# Side-chain replacements in a nanobody against a cell wall hydrolase

This site on a Rhodospirillales cell wall hydrolase posed a problem of mixed chemistry. It set the greasy side chains of Trp108, Val111 and Met112 alongside charged residues such as Asp35 and Arg54 and the polar groups of several loops. A binder had to cover the former without leaving the latter short of partners.

Target sequence: MRCLALNVYFEARGEPLKGRYAVAAVTLNRVASPDFPNTICQVVLQGVEYGRDRCQFSWVCDGRSDHPSDVKAWRSARNVALNTLFRKPPDPTKGALCFHATRVRPAWSRVMVRVVRIGRHIYYRQPTTVAQDNHAPPS

Starting nanobody: EVQLVESGGGQVETGGSLRLSCQASGSIPGIYLEAWFRQRPGKEREFVATITGKSGRITYGSSVKGRFTISRDNAKSTVYLQMNSLKPEDTAVYYCYAWLFKPDSWGQGTQVTVSS

Folding the sequences together gives this model.
Amino acid sequence: MRCLALNVYFEARGEPLKGRYAVAAVTLNRVASPDFPNTICQVVLQGVEYGRDRCQFSWVCDGRSDHPSDVKAWRSARNVALNTLFRKPPDPTKGALCFHATRVRPAWSRVMVRVVRIGRHIYYRQPTTVAQDNHAPPS
Amino acid sequence: EVQLVESGGGQVETGGSLRLSCQASGSIPGIYLEAWFRQRPGKEREFVATITGKSGRITYGSSVKGRFTISRDNAKSTVYLQMNSLKPEDTAVYYCYAWLFKPDSWGQGTQVTVSS
């Protein structure tokens, strides 16, 4: 619960309520995906073992305090996390695995499927094209 | 630090083939998305091919579909781009791209030149 609440707080505390639920949903969608770690804390902390600039969620490794000092925003983030875990609200992102702020254009966004914009975030899921087996390189 | 190193570029005649390689240095298990982009002379960088997730979902840019093949060898931390039936408009610097976290991990590029 704490890892999920921290991720919602730092990634979405300035977002509308739907956007806070969206970040929680993306986190859990990753936990459910075979392409990501299978625990919430592993998903939230993904990349920390590779150094300061390698974290999936930049607040984890940006050198700033990870203490959620805004009491009101922290209470909201905890409530979103609890409701997401135990009440299982509808996923506002319809299975998104990734998002970015509207002010940036990461290269990966050109290869993922755009699902929805909520607040200042755009949410994406995997391409729908059926995977092909890797072509074994000549040995 | 993870570095991406492209190789295999060069000059080839129209109709020819080249195979590009992108080797990731360092420990990067579970790269979620790897891709090739290219920048043609006077143009913006454009998407060429991608392979995503552990399942290896593949997508191609429309101008290369049917001619280029992306593949991955996870044991060697290497992604390949097999380029067949090359055309002069394929002349570009080809960039390897990987998204582990923090988007925009790029290689330095390798030049491909297709002569008439």

All structures and binding effects described here came from computation and were not tested experimentally. Each step modified the parent, meaning the best design up to that point. Residues are numbered sequentially along each chain, not by an antibody scheme.

## Isoleucine in place of Leu33

This CDR1 replacement was expected to leave binding about unchanged. Isoleucine lay against the target's Trp108, Val111 and Met112 just as leucine had, suggesting that the patch accepted either branching pattern. The parent was kept.

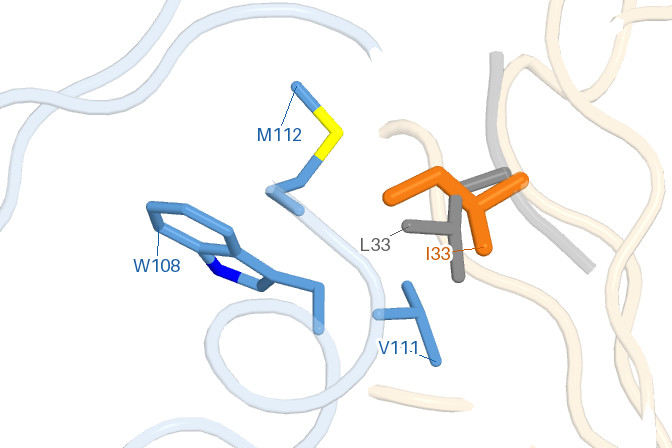
Isoleucine (orange) in place of Leu33 (gray), with the target's Trp108, Val111 and Met112 in blue. Here and below, any dashes link polar atoms that lie close in one sampled model; only those that persist from model to model count as bonds in the text.

## Arginine in place of Pro29, histidine in place of Phe101

Predicted affinity barely departed from the parent's, so neither replacement was kept. In CDR1, arginine traded proline's packing on target Tyr50 for a backbone hydrogen bond to it. In CDR3, phenylalanine had touched the target's Gly47, Tyr50 and Arg54 through Gln56, whereas histidine reached only Tyr50.

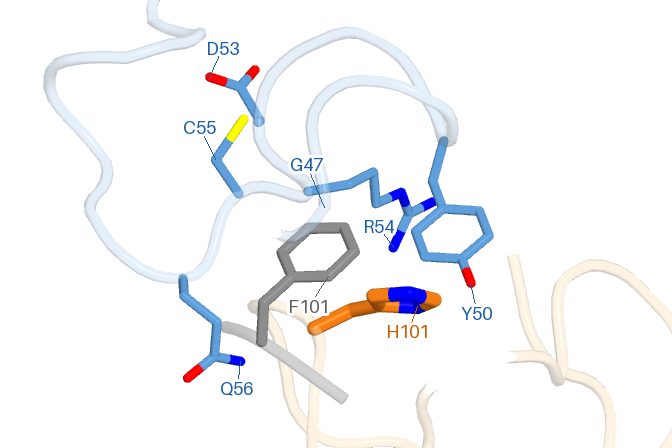
Histidine in place of Phe101, near target Tyr50, Arg54 and Gln56.

## Histidine in place of Tyr32, tyrosine in place of Phe101

With these replacements, modeled binding held steady and the parent stayed. His32 gave up tyrosine's packing on the target's Asp35, Phe36, Met112 and Gln126, along with its hydrogen bond to Gln126. Tyr101 only grazed target Arg54 and Gln56. A new hydrogen bond from binder Arg57 to the target's Pro127 backbone may have compensated.

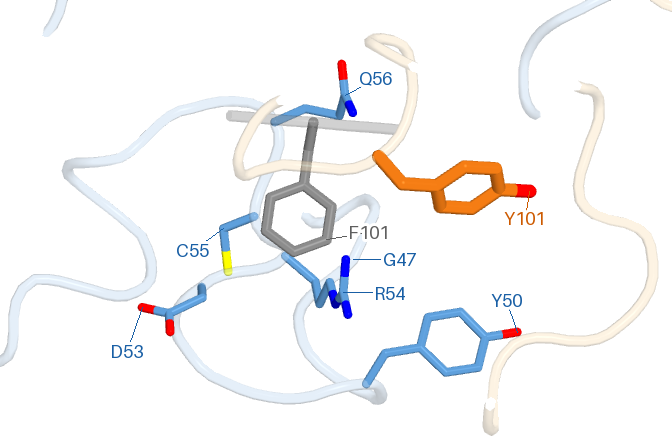
Tyrosine in place of Phe101, near target Tyr50, Arg54 and Gln56.

## Leucine in place of Ile58

The nanobody was predicted to bind about equally well with this CDR2 replacement, which was dropped. Isoleucine had brushed target Thr129, and leucine brushed Thr129 and Val130. So marginal a position probably offered little to gain.

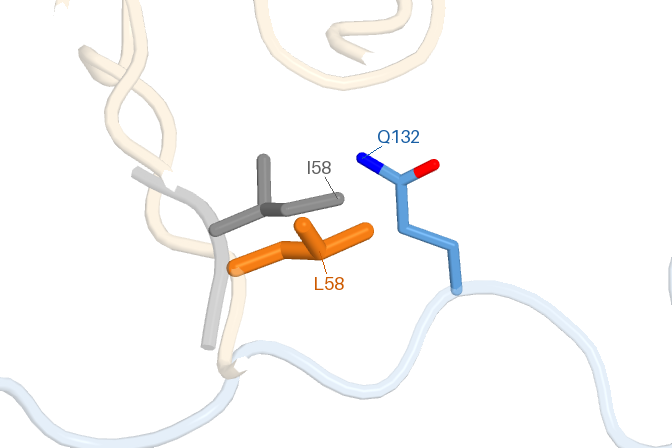
Leucine in place of Ile58, with target Gln132.

## Glutamate in place of Trp99, aspartate in place of Phe101

This CDR3 pair brought a large predicted loss of affinity and was discarded. Tryptophan had rested on the target's Cys98 and Trp108, and phenylalanine on the region around Tyr50. The variant could not be placed reliably on the target. Carboxylates are costly to strip of water and were probably poor substitutes for the rings, though their separate effects were unknown.

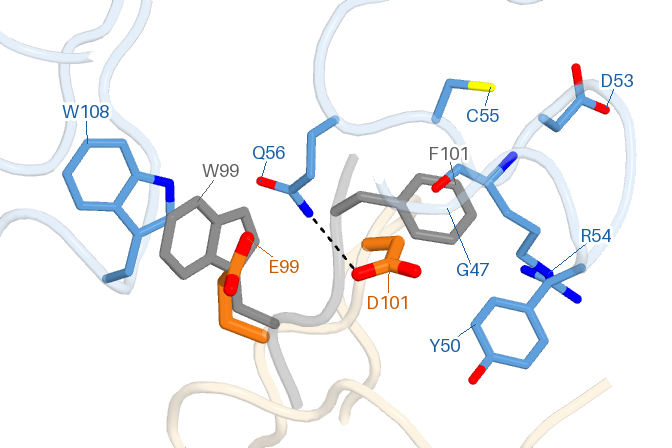
Glutamate in place of Trp99 and aspartate in place of Phe101, with target Tyr50, Arg54 and Trp108.

## Leucine in place of Phe101, glutamate in place of Asp104

These replacements were expected to strengthen the complex, and the variant became the parent. Leu101 touched the target only lightly, around Gln46 and Arg54. Glu104 kept aspartate's hydrogen bond to the target's Ala107 backbone and added packing on Pro106 and Trp108. Its extra methylene plausibly supplied reach and nonpolar surface, but the gain belonged to the pair.

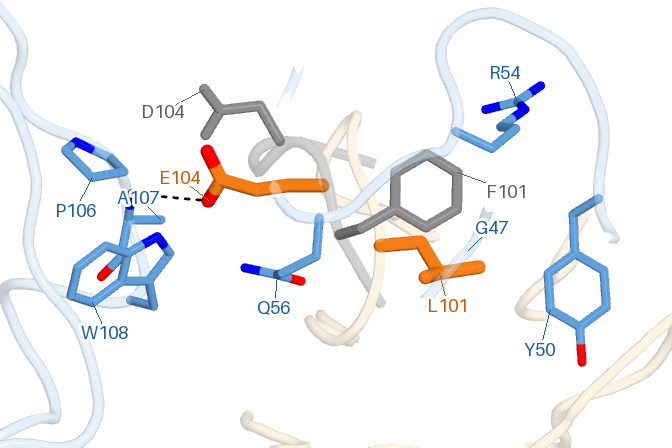
Leucine in place of Phe101 and glutamate in place of Asp104, with target Arg54, Pro106, Ala107 and Trp108.

## Glycine in place of Pro29

Computed affinity improved over the parent's, and glycine was carried forward. Proline's packing on target Tyr50 gave way to backbone hydrogen bonds from binder Gly29 and Ser27 to target Arg54. Removing the rigid ring may have let CDR1 turn its main chain toward that residue.

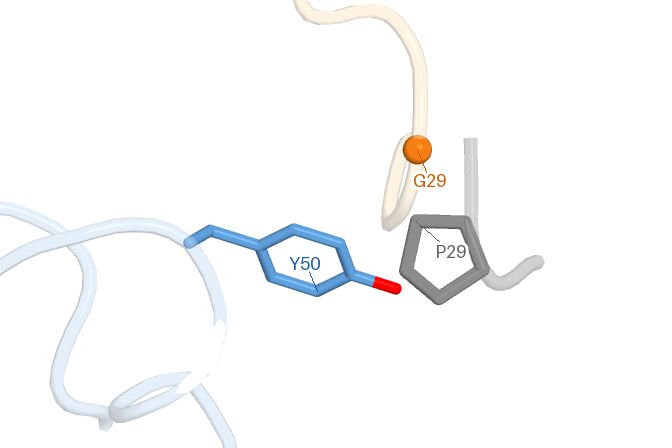
Glycine in place of Pro29, beside target Tyr50.

## Arginine in place of Gly53, tyrosine in place of Ser55

When these entered CDR2, predicted binding declined, and the parent was retained. Both original residues had skimmed target Asp35. Arginine found no lasting partner, while tyrosine settled against target Pro34 and Asp35. The backbone hydrogen bonds from binder Lys54 to Asp35 and from Gly29 to target Arg54 disappeared, perhaps because the added bulk disturbed the loops.

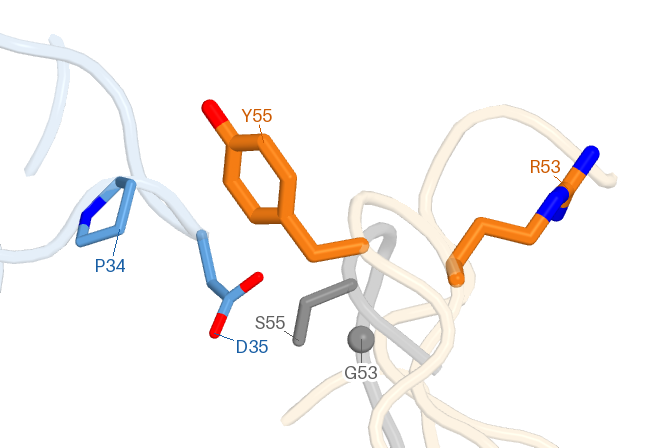
Arginine in place of Gly53 and tyrosine in place of Ser55, near target Pro34 and Asp35.

## Serine in place of Lys54, threonine in place of Tyr97

With this pair, the nanobody was predicted to bind far worse, so it was set aside. Ser54 kept lysine's backbone hydrogen bond to target Asp35 and added bonds to that residue and the Pro34 backbone. In CDR3, however, Thr97 lost tyrosine's packing on target Ala107 and Trp108 and its hydrogen bond to the Trp108 backbone. That loss seemed the likelier cause.

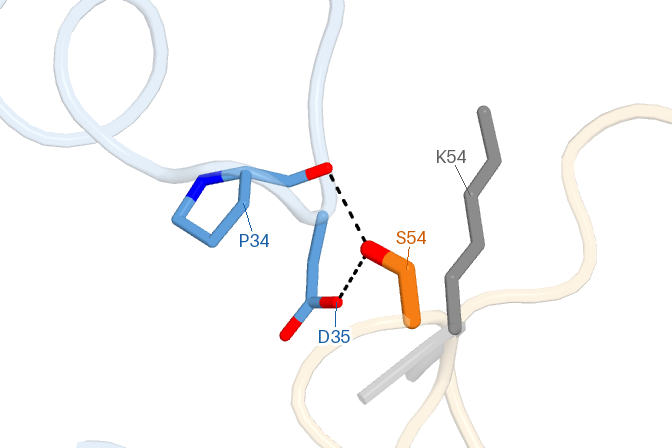
Serine in place of Lys54, near target Pro34 and Asp35.

## Alanine in place of Gly29, threonine in place of Ser55

The models indicated little effect on affinity, and the parent stood. Alanine preserved the backbone hydrogen bond to target Arg54 and touched Tyr50. Threonine went beyond serine's glancing contact, meeting target Pro34 and bonding to Asp35 through its backbone. Both positions apparently had room for a methyl group, but more contacts did not mean better predicted binding.

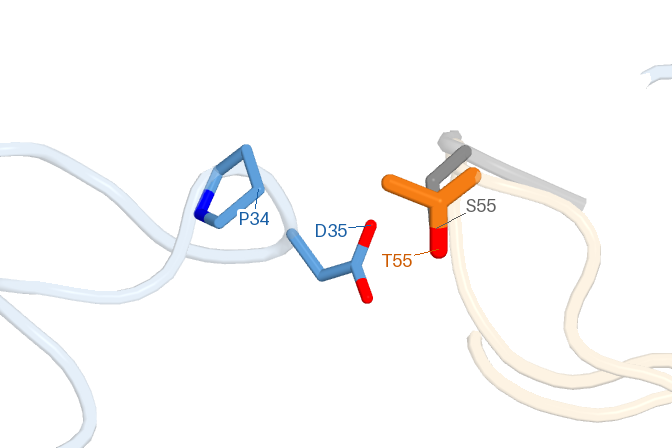
Threonine in place of Ser55, near target Pro34 and Asp35.

## Phenylalanine in place of both Leu33 and Leu100

These replacements were expected to weaken the complex and were not kept. Phe33 added target Trp108 to leucine's contact with Val111, and Phe100 stayed on target Arg54. Yet the nanobody shifted, separating its Leu101 from target Phe36 and its Glu104 from packing on Trp108. The rings may have been too bulky for the original fit.

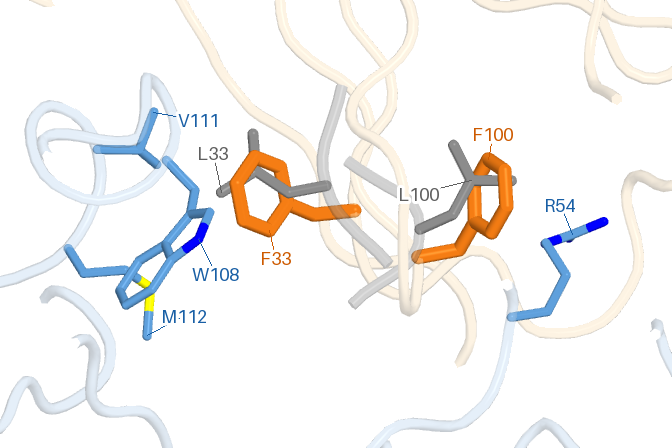
Phenylalanine in place of Leu33 and Leu100, with target Arg54, Trp108, Val111 and Met112.

## Proline in place of Ser27, glutamate in place of Leu101

Predicted affinity fell below that of the parent, which was kept. Proline packed on target Tyr50 but lost serine's backbone hydrogen bond to Arg54. Glutamate exchanged leucine's contact with target Phe36 for packing on Gln56 and a salt bridge with Arg30. The new charge pair evidently did not offset the combined costs.

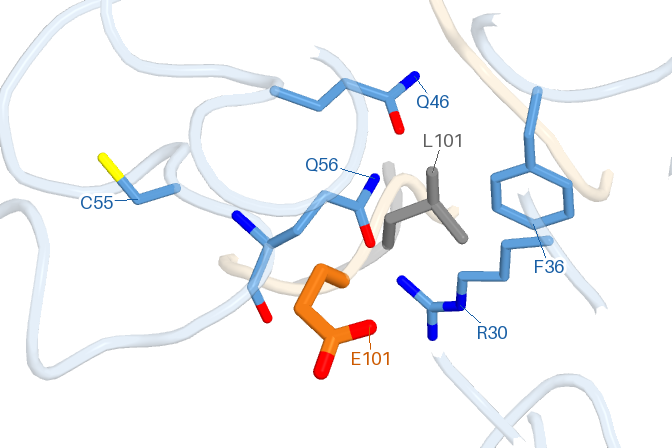
Glutamate in place of Leu101, with target Arg30, Phe36 and Gln56.

## Threonine in place of Arg57, glutamine in place of Leu100

With these introduced, modeled binding improved, giving a new parent. In CDR2, threonine maintained arginine's hydrogen bond to target Gln126 while its packing moved from that residue to Thr128 and Thr129. In CDR3, glutamine lay against target Arg54 as leucine had. Compact or neutral polar groups may have suited these polar surfaces, although neither replacement was tested alone.

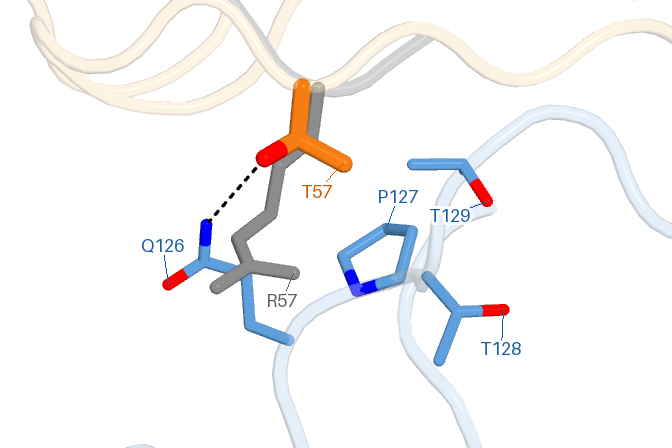
Threonine in place of Arg57, beside target Gln126 through Thr129.

## Aspartate in place of Tyr97

The nanobody was predicted to bind far worse with this replacement, which was rejected. Tyrosine had covered target Ala107 and Trp108 and bonded to the latter's backbone, whereas the variant had no dependable binding orientation. Taken with the earlier threonine variant, this suggested that the position needed the ring's reach and surface.

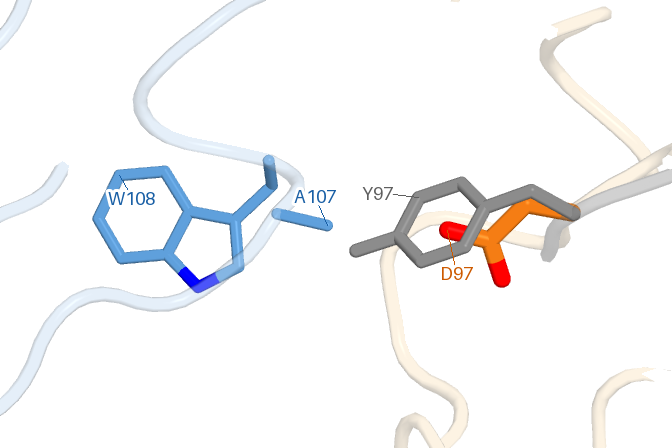
Aspartate in place of Tyr97, laid onto the parent's pose beside target Ala107 and Trp108.

## Phenylalanine in place of Leu33, arginine in place of Lys102

A large affinity loss was predicted, and the parent remained. Phe33 again reached target Trp108 as well as Val111, while arginine in CDR3, like lysine, only skirted the target's Asp53 to Ser58 stretch. The nanobody shifted, losing the contacts of Gly29 and Gln100 with target Arg54 and of Leu101 with Phe36. Both Phe33 variants had shifted, implicating that ring without isolating it.

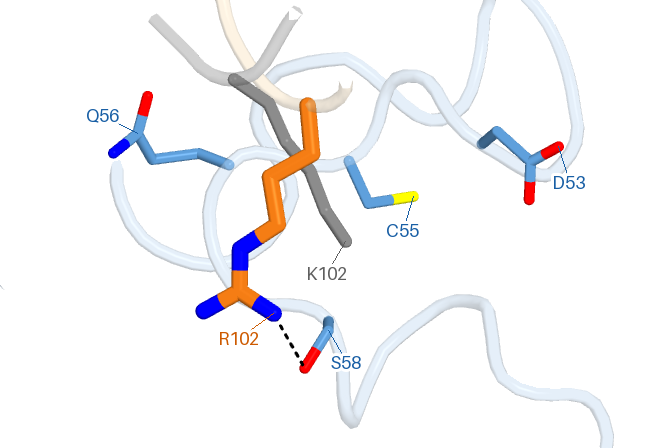
Arginine in place of Lys102, near target Asp53, Cys55, Gln56 and Ser58.

## The resulting design and the target's preferences

The best design carried Gly29, Thr57, Gln100, Leu101 and Glu104. It was predicted to bind far better than the starting nanobody, with moderate confidence in the modeled interface.

Final nanobody: EVQLVESGGGQVETGGSLRLSCQASGSIGGIYLEAWFRQRPGKEREFVATITGKSGTITYGSSVKGRFTISRDNAKSTVYLQMNSLKPEDTAVYYCYAWQLKPESWGQGTQVTVSS

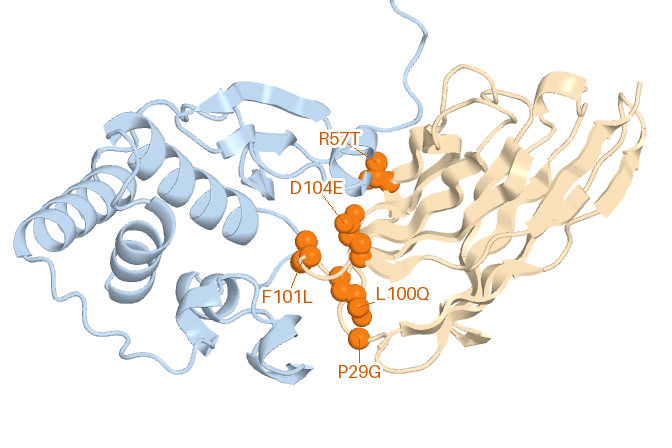
The final complex, with the target pale blue, the binder pale orange and the side chains that differ from the start as orange spheres.

The predictions favored an aromatic core against the target's Trp108: binder Tyr97 most clearly, and probably Trp99. Beside it, they favored glutamate at 104 to reach the target backbone and leucine or isoleucine at 33 against Val111, which the framework's Phe37 and Phe47 also covered.

Around that core, the models preferred glycine or alanine at binder position 29, with the backbone bonding to target Arg54. Thr57 along the target's Gln126 loop, Gln100 on Arg54 and Leu101 on Phe36 were each favored as part of a pair.

The predictions argued against short polar residues at 97 and, less directly, against acids at 99 or 101, proline at 27, phenylalanine at 33 and bulky side chains at 53 and 55 together. Added contacts were no advantage when the existing fit was lost.